Binder design against a Bacillaceae YCII-related domain

The surface covered by the binder was an exposed strand of the YCII-related domain-containing protein from Bacillaceae, together with the helix and loops beside it. The binder was an 85-residue miniprotein. All structures and binding effects described here were computed, and none was measured in a laboratory.

Target sequence: MNKFVVFLKGKRNGKLDSSLLARHIEHLRQLNRAGQMVIAGPLKNNEQAMIILNCNGIDEAIRLVEKDPFIKEKYYITYDINELIVANEENNWLMDNSQTKGNLVH

Starting binder: MSESLEEALEAFVDGMDDDDVELRVVRADGRVWVFRWSPEVDPDEFFEALREFIREFARDDEEEYKRLLELLDKLRERFKKRRAQ

Backbone model:
Amino acid sequence: MNKFVVFLKGKRNGKLDSSLLARHIEHLRQLNRAGQMVIAGPLKNNEQAMIILNCNGIDEAIRLVEKDPFIKEKYYITYDINELIVANEENNWLMDNSQTKGNLVH
Amino acid sequence: MSESLEEALEAFVDGMDDDDVELRVVRADGRVWVFRWSPEVDPDEFFEALREFIREFARDDEEEYKRLLELLDKLRERFKKRRAQ
Repeated sequence: MNKFVVFLKGKRNGKLDSSLLARHIEHLRQLNRAGQMVIAGPLKNNEQAMIILNCNGIDEAIRLVEKDPFIKEKYYITYDINELIVANEENNWLMDNSQTKGNLVH
Repeated sequence: MSESLEEALEAFVDGMDDDDVELRVVRADGRVWVFRWSPEVDPDEFFEALREFIREFARDDEEEYKRLLELLDKLRERFKKRRAQ
């Protein structure tokens, strides 16, 4: 299971009604029950939303995003996905990770 | 031989019509952007989203940024002419 950071972008003002919101919330509940979402929420700028997905690869992440009523109904018209390299105590905060080593200056 | 981002953008914008069209950009580092055109979308809002994408995509290459913005401006004008008949 890998983590994918999703940003929903291009919010269309005036296109959110209570029915669409309820369908989006049910989508989030389904992701949560399936263990497929770590965290989600709108950003304070009121222009974008962020979702961290927990799934097996980028193709699955795209499929999950495409099921979101906010995407299907074009409340957000674009999105981007980037895989998260998780830093935690178990991997010593990525000290020996190849990307970290490649970015170090000597 | 891979299709360049310039070729993909041109095909996408020239295909923006009365049908739904999707552009998916996959960068070598695995980042993915998806843009979904539909006739009910405001073209001005949509082109602003594409402009923001170019800023993100080419943030570390000023010449690529300029080149892609010039292309997008040309494609936006072509779109406007096509819509105006």

In the starting model, the binder's second strand paired with the target's, with Val32, Val34 and Arg36 making backbone hydrogen bonds to target Ile81, Tyr79 and Ile77, respectively. Each round applied swaps to the binder in the current lead, meaning the best design so far, and was judged against it.

Round 1 compared A49D and E56R with the starting design, and predicted binding was far weaker. Binder Ala49 had grazed target Thr78, while Glu56 formed a salt bridge with target Lys9. Reversing the charge at 56 may have set up repulsion with that lysine, but no reliable complex emerged, and the effects of the swaps could not be separated.

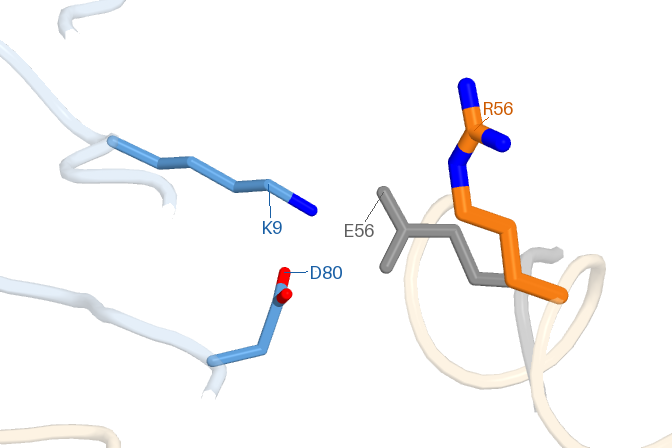
E56R beside target Lys9 and Asp80, with the old side chain gray, the new one orange and target residues blue. These views use one predicted model apiece and draw its polar contacts as dashes; the discussion ignores those that don't recur across predictions.

In round 2, the predicted effect of E22R, R31N and V32F was much weaker binding. Binder Glu22 had sat near the like-charged target Glu66, Arg31 had formed a salt bridge with target Asp80, and Val32 had rested on target Ile58. The variant found no dependable binding position. Losing the bridge or crowding the strand with phenylalanine could have been responsible.

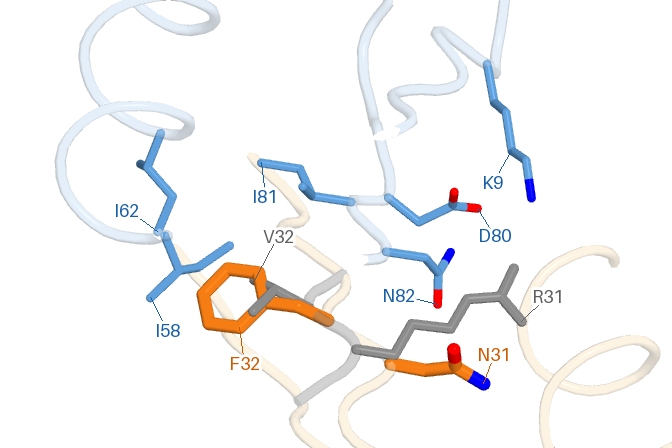
V32F and R31N near target Lys9, Ile58, Asp80 and Ile81.

Round 3 brought G30Q, E45Q and E56Q, which I'd call a predicted loss for binding. Binder position 30 stayed peripheral, and Gln45 gained hydrogen bonding to the backbone of target Gly10 and Lys11 and contact with Ile77. Neutralizing binder Glu56, however, removed its bridge to target Lys9, which may have outweighed those gains.

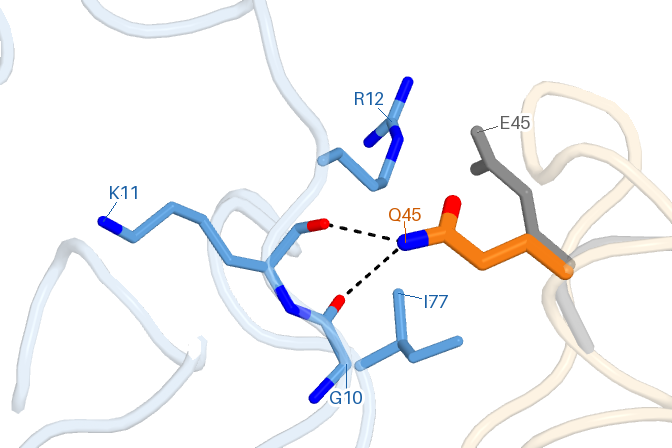
E45Q with target Gly10, Lys11, Arg12 and Ile77.

Round 4 checked R31S, V34E and R36A, and predicted affinity went down. The shortened binder side chains at 31 and 36 gave up bridges to target Asp80 and Glu66, respectively, and Glu34 put a negative charge near Glu66. Binder Arg24 picked up a bridge to Glu66 and the strands stayed paired, but this apparently did not compensate.

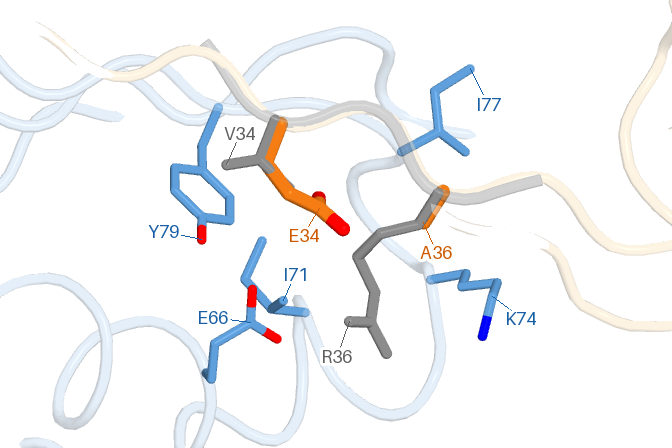
V34E and R36A near target Glu66, Ile71, Ile77 and Tyr79.

Applied in round 5, R36P and E45D yielded a binder predicted to match the current lead. Proline has no backbone NH to donate, and binder position 36 lost its pairing with target Ile77 along with the Glu66 bridge. Instead it lay against Ile77 and made a backbone hydrogen bond with target Lys74, while binder Asp45 stayed marginal. Arginine thus seemed dispensable at 36.

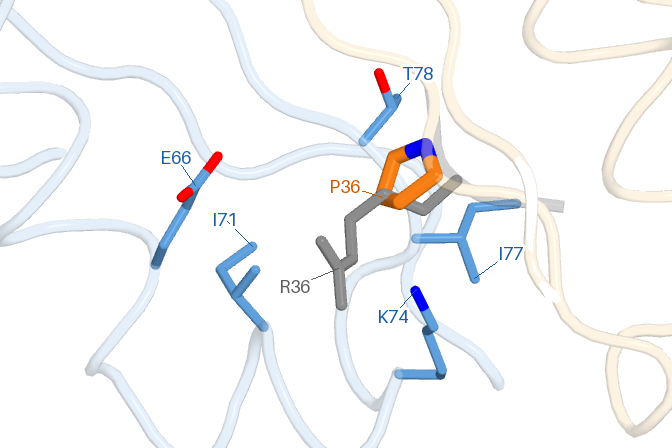
R36P among target Glu66, Ile71, Lys74 and Ile77.

With D20L and R31S in round 6, predicted engagement of the target waned sharply, leaving no credible complex. Binder Asp20 had only brushed target Lys74, so the loss of binder Arg31 and its bridge to target Asp80 was the likelier cause, although serine had not prevented docking in round 4.

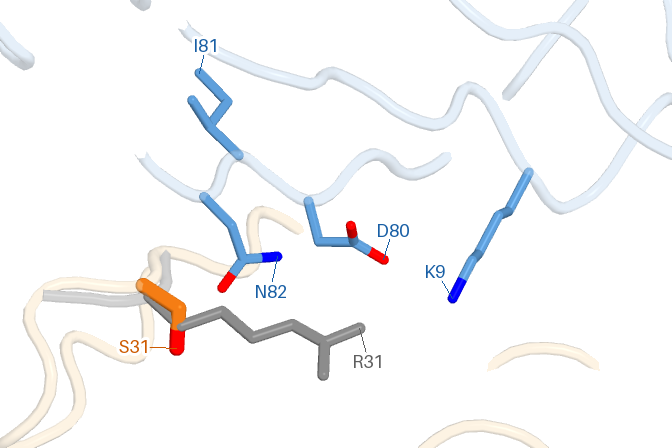
R31S near target Lys9, Asp80, Ile81 and Asn82.

Round 7 set R31T alone against the current lead, and predicted binding was far weaker, with no trustworthy pose. This isolated binder Arg31. Its long, positive side chain had reached target Asp80 and lain against Asn82, which was evidently worth the proximity of target Lys9. Short, neutral threonine could not replace that charge pairing.

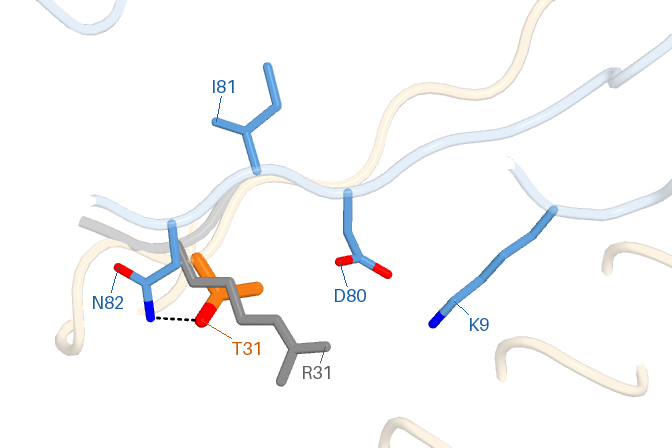
R31T near target Lys9, Asp80, Ile81 and Asn82.

The computed effect of W33Y and E40D in round 8 was weaker binding. Binder Tyr33 rested on target Asp80 as tryptophan had. Binder position 40 traded its bridge to target Lys74 for a bridge and a backbone hydrogen bond to Arg12. These contacts did not clearly explain the decline.

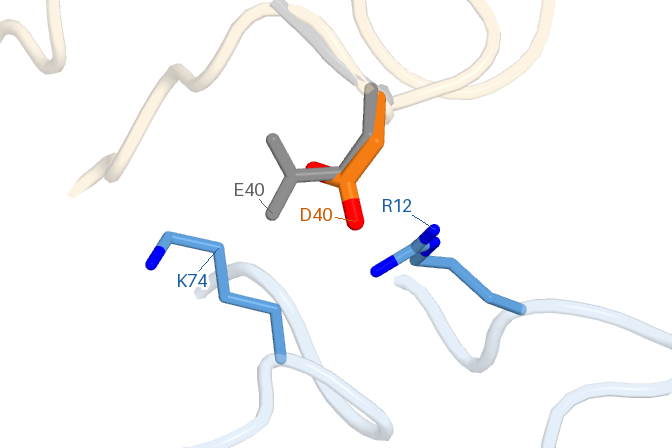
E40D with target Arg12 and Lys74.

Round 9 tried F35L, which I'd call neutral for predicted binding. Leucine at binder position 35 covered target Thr78 as phenylalanine had, suggesting that a nonpolar side chain sufficed without an aromatic ring. The starting design remained the current lead.

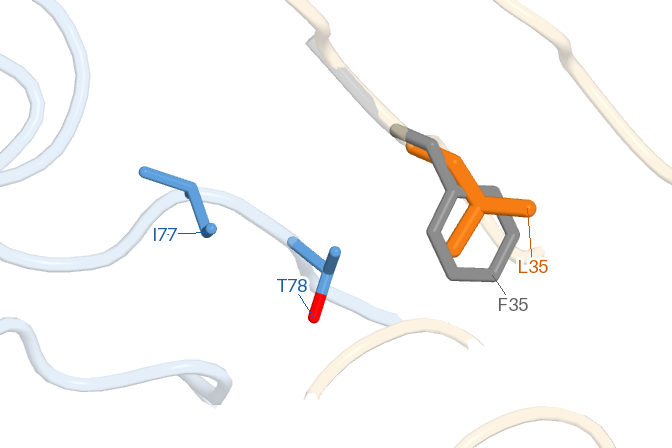
F35L beside target Ile77 and Thr78.

Round 10 checked A49Q, and predicted affinity went up. Where alanine had hardly reached target Thr78, the longer glutamine extended from the binder's second helix to pack against both Thr78 and Gly10. Binder Val34 also gained a backbone hydrogen bond to Thr78. The swap probably filled a gap beside the paired strands, and it was carried forward.

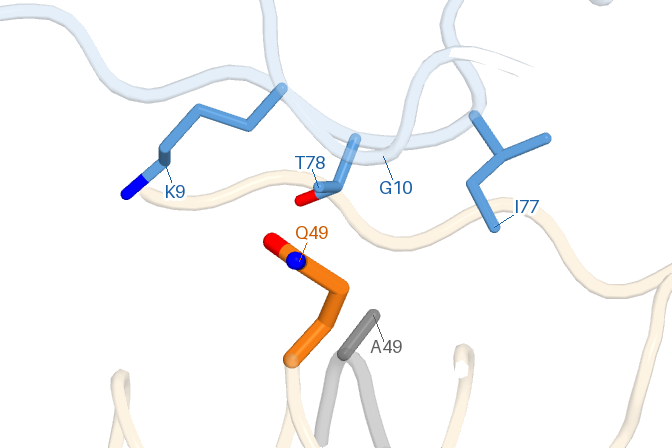
A49Q with target Lys9, Gly10, Ile77 and Thr78.

Applied in round 11, R36L and V41I yielded a binder predicted to be tighter. Binder Leu36 kept the backbone pairing and lay against target Lys74 and Ile77, with no positive charge to repel the lysine. Binder Arg24 took over the bridge to target Glu66 and touched Ile62, while the larger Ile41 added contact with target Arg12. Better nonpolar coverage plausibly helped, though neither swap was tested alone. Both joined the current lead.

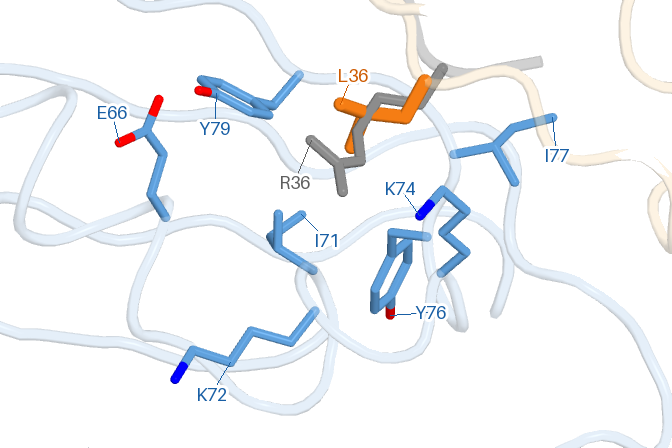
R36L near target Glu66, Ile71, Lys74 and Ile77.

With E10R in round 12, modelled engagement of the target persisted essentially unchanged. Neither residue at this position in the binder's first helix made lasting contact with the target, which probably explained why a charge reversal mattered so little. It was not kept.

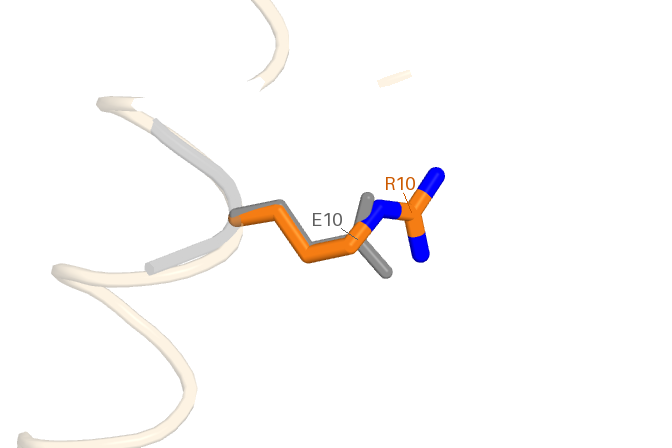
E10R, with no target residue close enough to be drawn.

Round 13 compared R27D, E40D and F46M with the current lead, and predicted binding was stronger. Binder Glu40 by then only skimmed target Arg12, whereas Asp40 formed bridges to Arg12 and Lys15 and a backbone hydrogen bond to Arg12. Binder Met46 preserved contact with target Ile77, and position 27 stayed off the interface. Asp40 was a plausible contributor but was not isolated, and unlike in round 8 it had no Lys74 bridge to give up. All three swaps were carried forward.

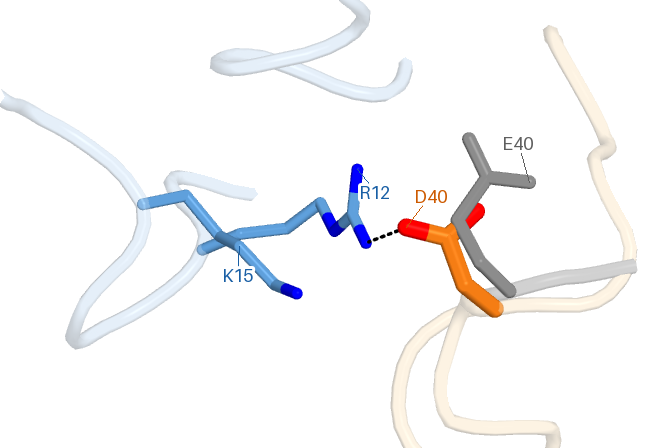
E40D with target Arg12 and Lys15.

In round 14, the predicted effect of D20L and R31Q was weaker binding. Binder Asp20 now had a salt bridge to target Lys74, which leucine lost. Binder Gln31 hydrogen-bonded to target Asn82 but lacked the bridge to Asp80. Either missing charge pair could have contributed.

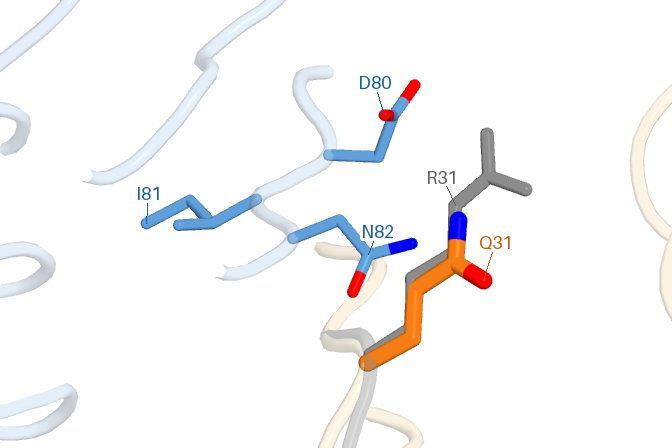
R31Q near target Asp80, Ile81 and Asn82.

Round 15 tested W33Y by itself, and I'd call it neutral for predicted binding. Either aromatic ring at binder position 33 lay against target Asp80. This hinted that tyrosine was not the problem in round 8, although the surrounding design had changed. Tryptophan stayed.

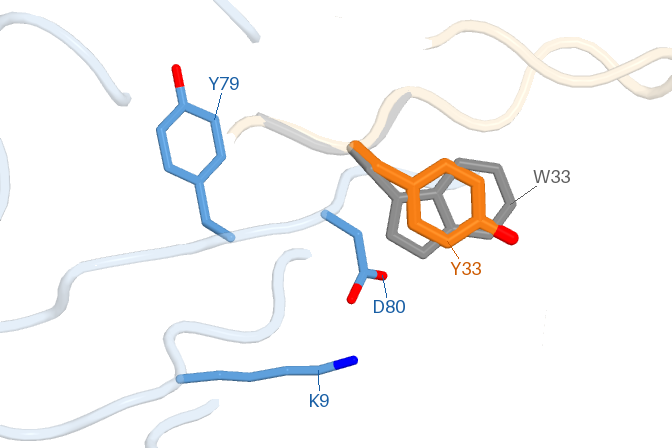
W33Y with target Lys9, Tyr79 and Asp80.

Round 16 checked F35L and L36G, and predicted affinity went down. Binder Leu35 still covered target Thr78, and Gly36 kept the backbone pairing but had no side chain to lay against target Lys74 and Ile77. Binder Arg24 also lost its bridge to target Glu66. Since F35L had been tolerated earlier, glycine was the likelier culprit, perhaps also by loosening the strand.

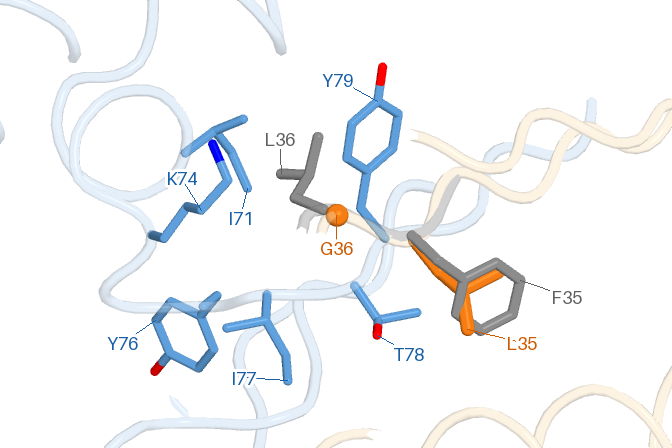
L36G and F35L near target Lys74, Ile77, Thr78 and Tyr79.

Applied in round 17, R31Q and W37Q yielded a binder predicted to be looser. Binder Gln31 again exchanged the bridge to target Asp80 for a hydrogen bond to Asn82. Binder position 37 remained at the fringe of target Lys74, but neighboring Leu36 stopped packing against target Ile77, so both swaps may have had a cost.

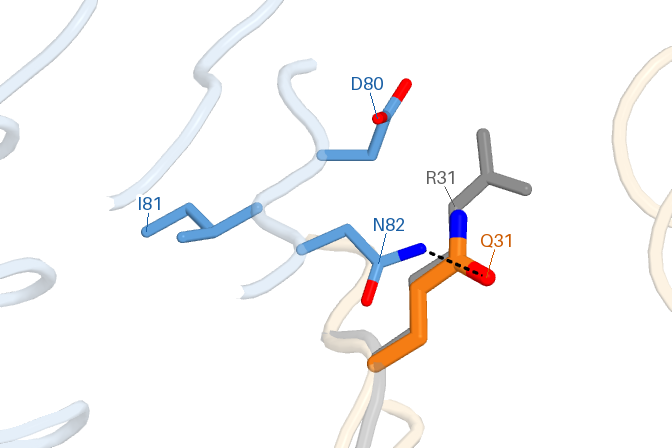
R31Q beside target Asp80, Ile81 and Asn82.

With E22V in round 18, predicted engagement of the target held about steady. Valine removed the binder's negative charge near target Glu66, but binder Arg24 lost its bridge to that same residue. The effects may have cancelled, and the swap was not adopted.

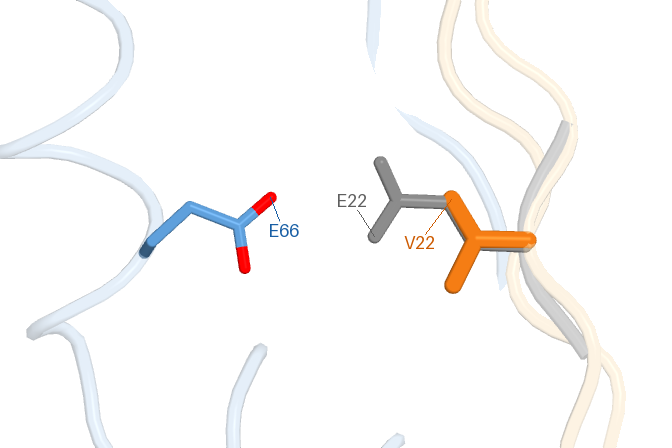
E22V with target Glu66.

Round 19 set R31L against the current lead, and predicted binding was weaker. Binder Leu31 retained contact with target Asn82 but could not bridge to Asp80, and binder Val32 lost touch with target Ile62. Nonpolar bulk appeared to be no substitute for arginine's charge.

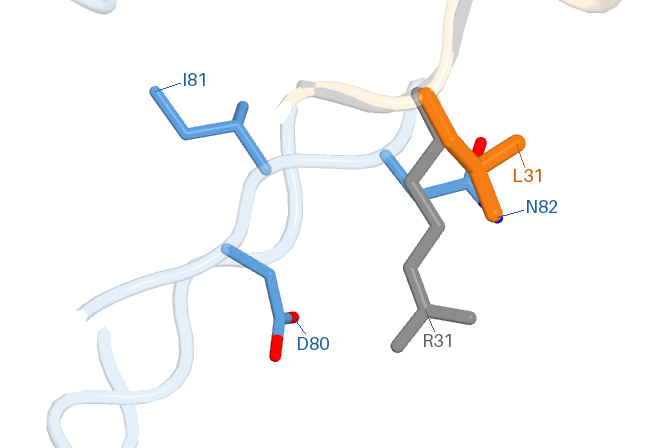
R31L near target Asp80, Ile81 and Asn82.

The best design overall came from round 13 and carried R27D, R36L, E40D, V41I, F46M and A49Q. Its interface was modelled with confidence, and its predicted binding was far better than that of the starting design.

Final binder: MSESLEEALEAFVDGMDDDDVELRVVDADGRVWVFLWSPDIDPDEMFEQLREFIREFARDDEEEYKRLLELLDKLRERFKKRRAQ

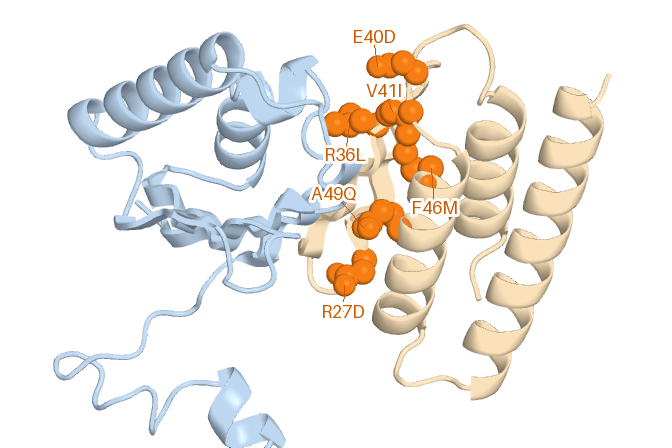
The whole final complex, with the target pale blue, the binder pale orange and side chains that differ from the start as orange spheres.

The predictions favored a binder that paired with the target's Ile77 to Ile81 strand through positions 32, 34 and 36, with valines at 32 and 34 resting on target Ile58 and Tyr79. The clearest side-chain preference was binder Arg31 opposite target Asp80, since every variant that replaced it fared worse. Glutamine at binder position 49 helped on its own, covering target Gly10 and Thr78. With less certainty about individual swaps, the models favored nonpolar binder residues at 36, 41 and 46 around target Ile77, along with binder Asp40 facing target Arg12 and Lys15, binder Asp20 facing target Lys74, and binder Arg24 facing target Glu66. Binder position 33 accepted either aromatic tested, and 35 accepted leucine or phenylalanine. Above all, the predictions argued against removing the binder's Arg31. On the weaker evidence of combined swaps, they also disfavored glycine or alanine at 36, phenylalanine at 32, an acid at 34 or 49, and loss of the acid at 56.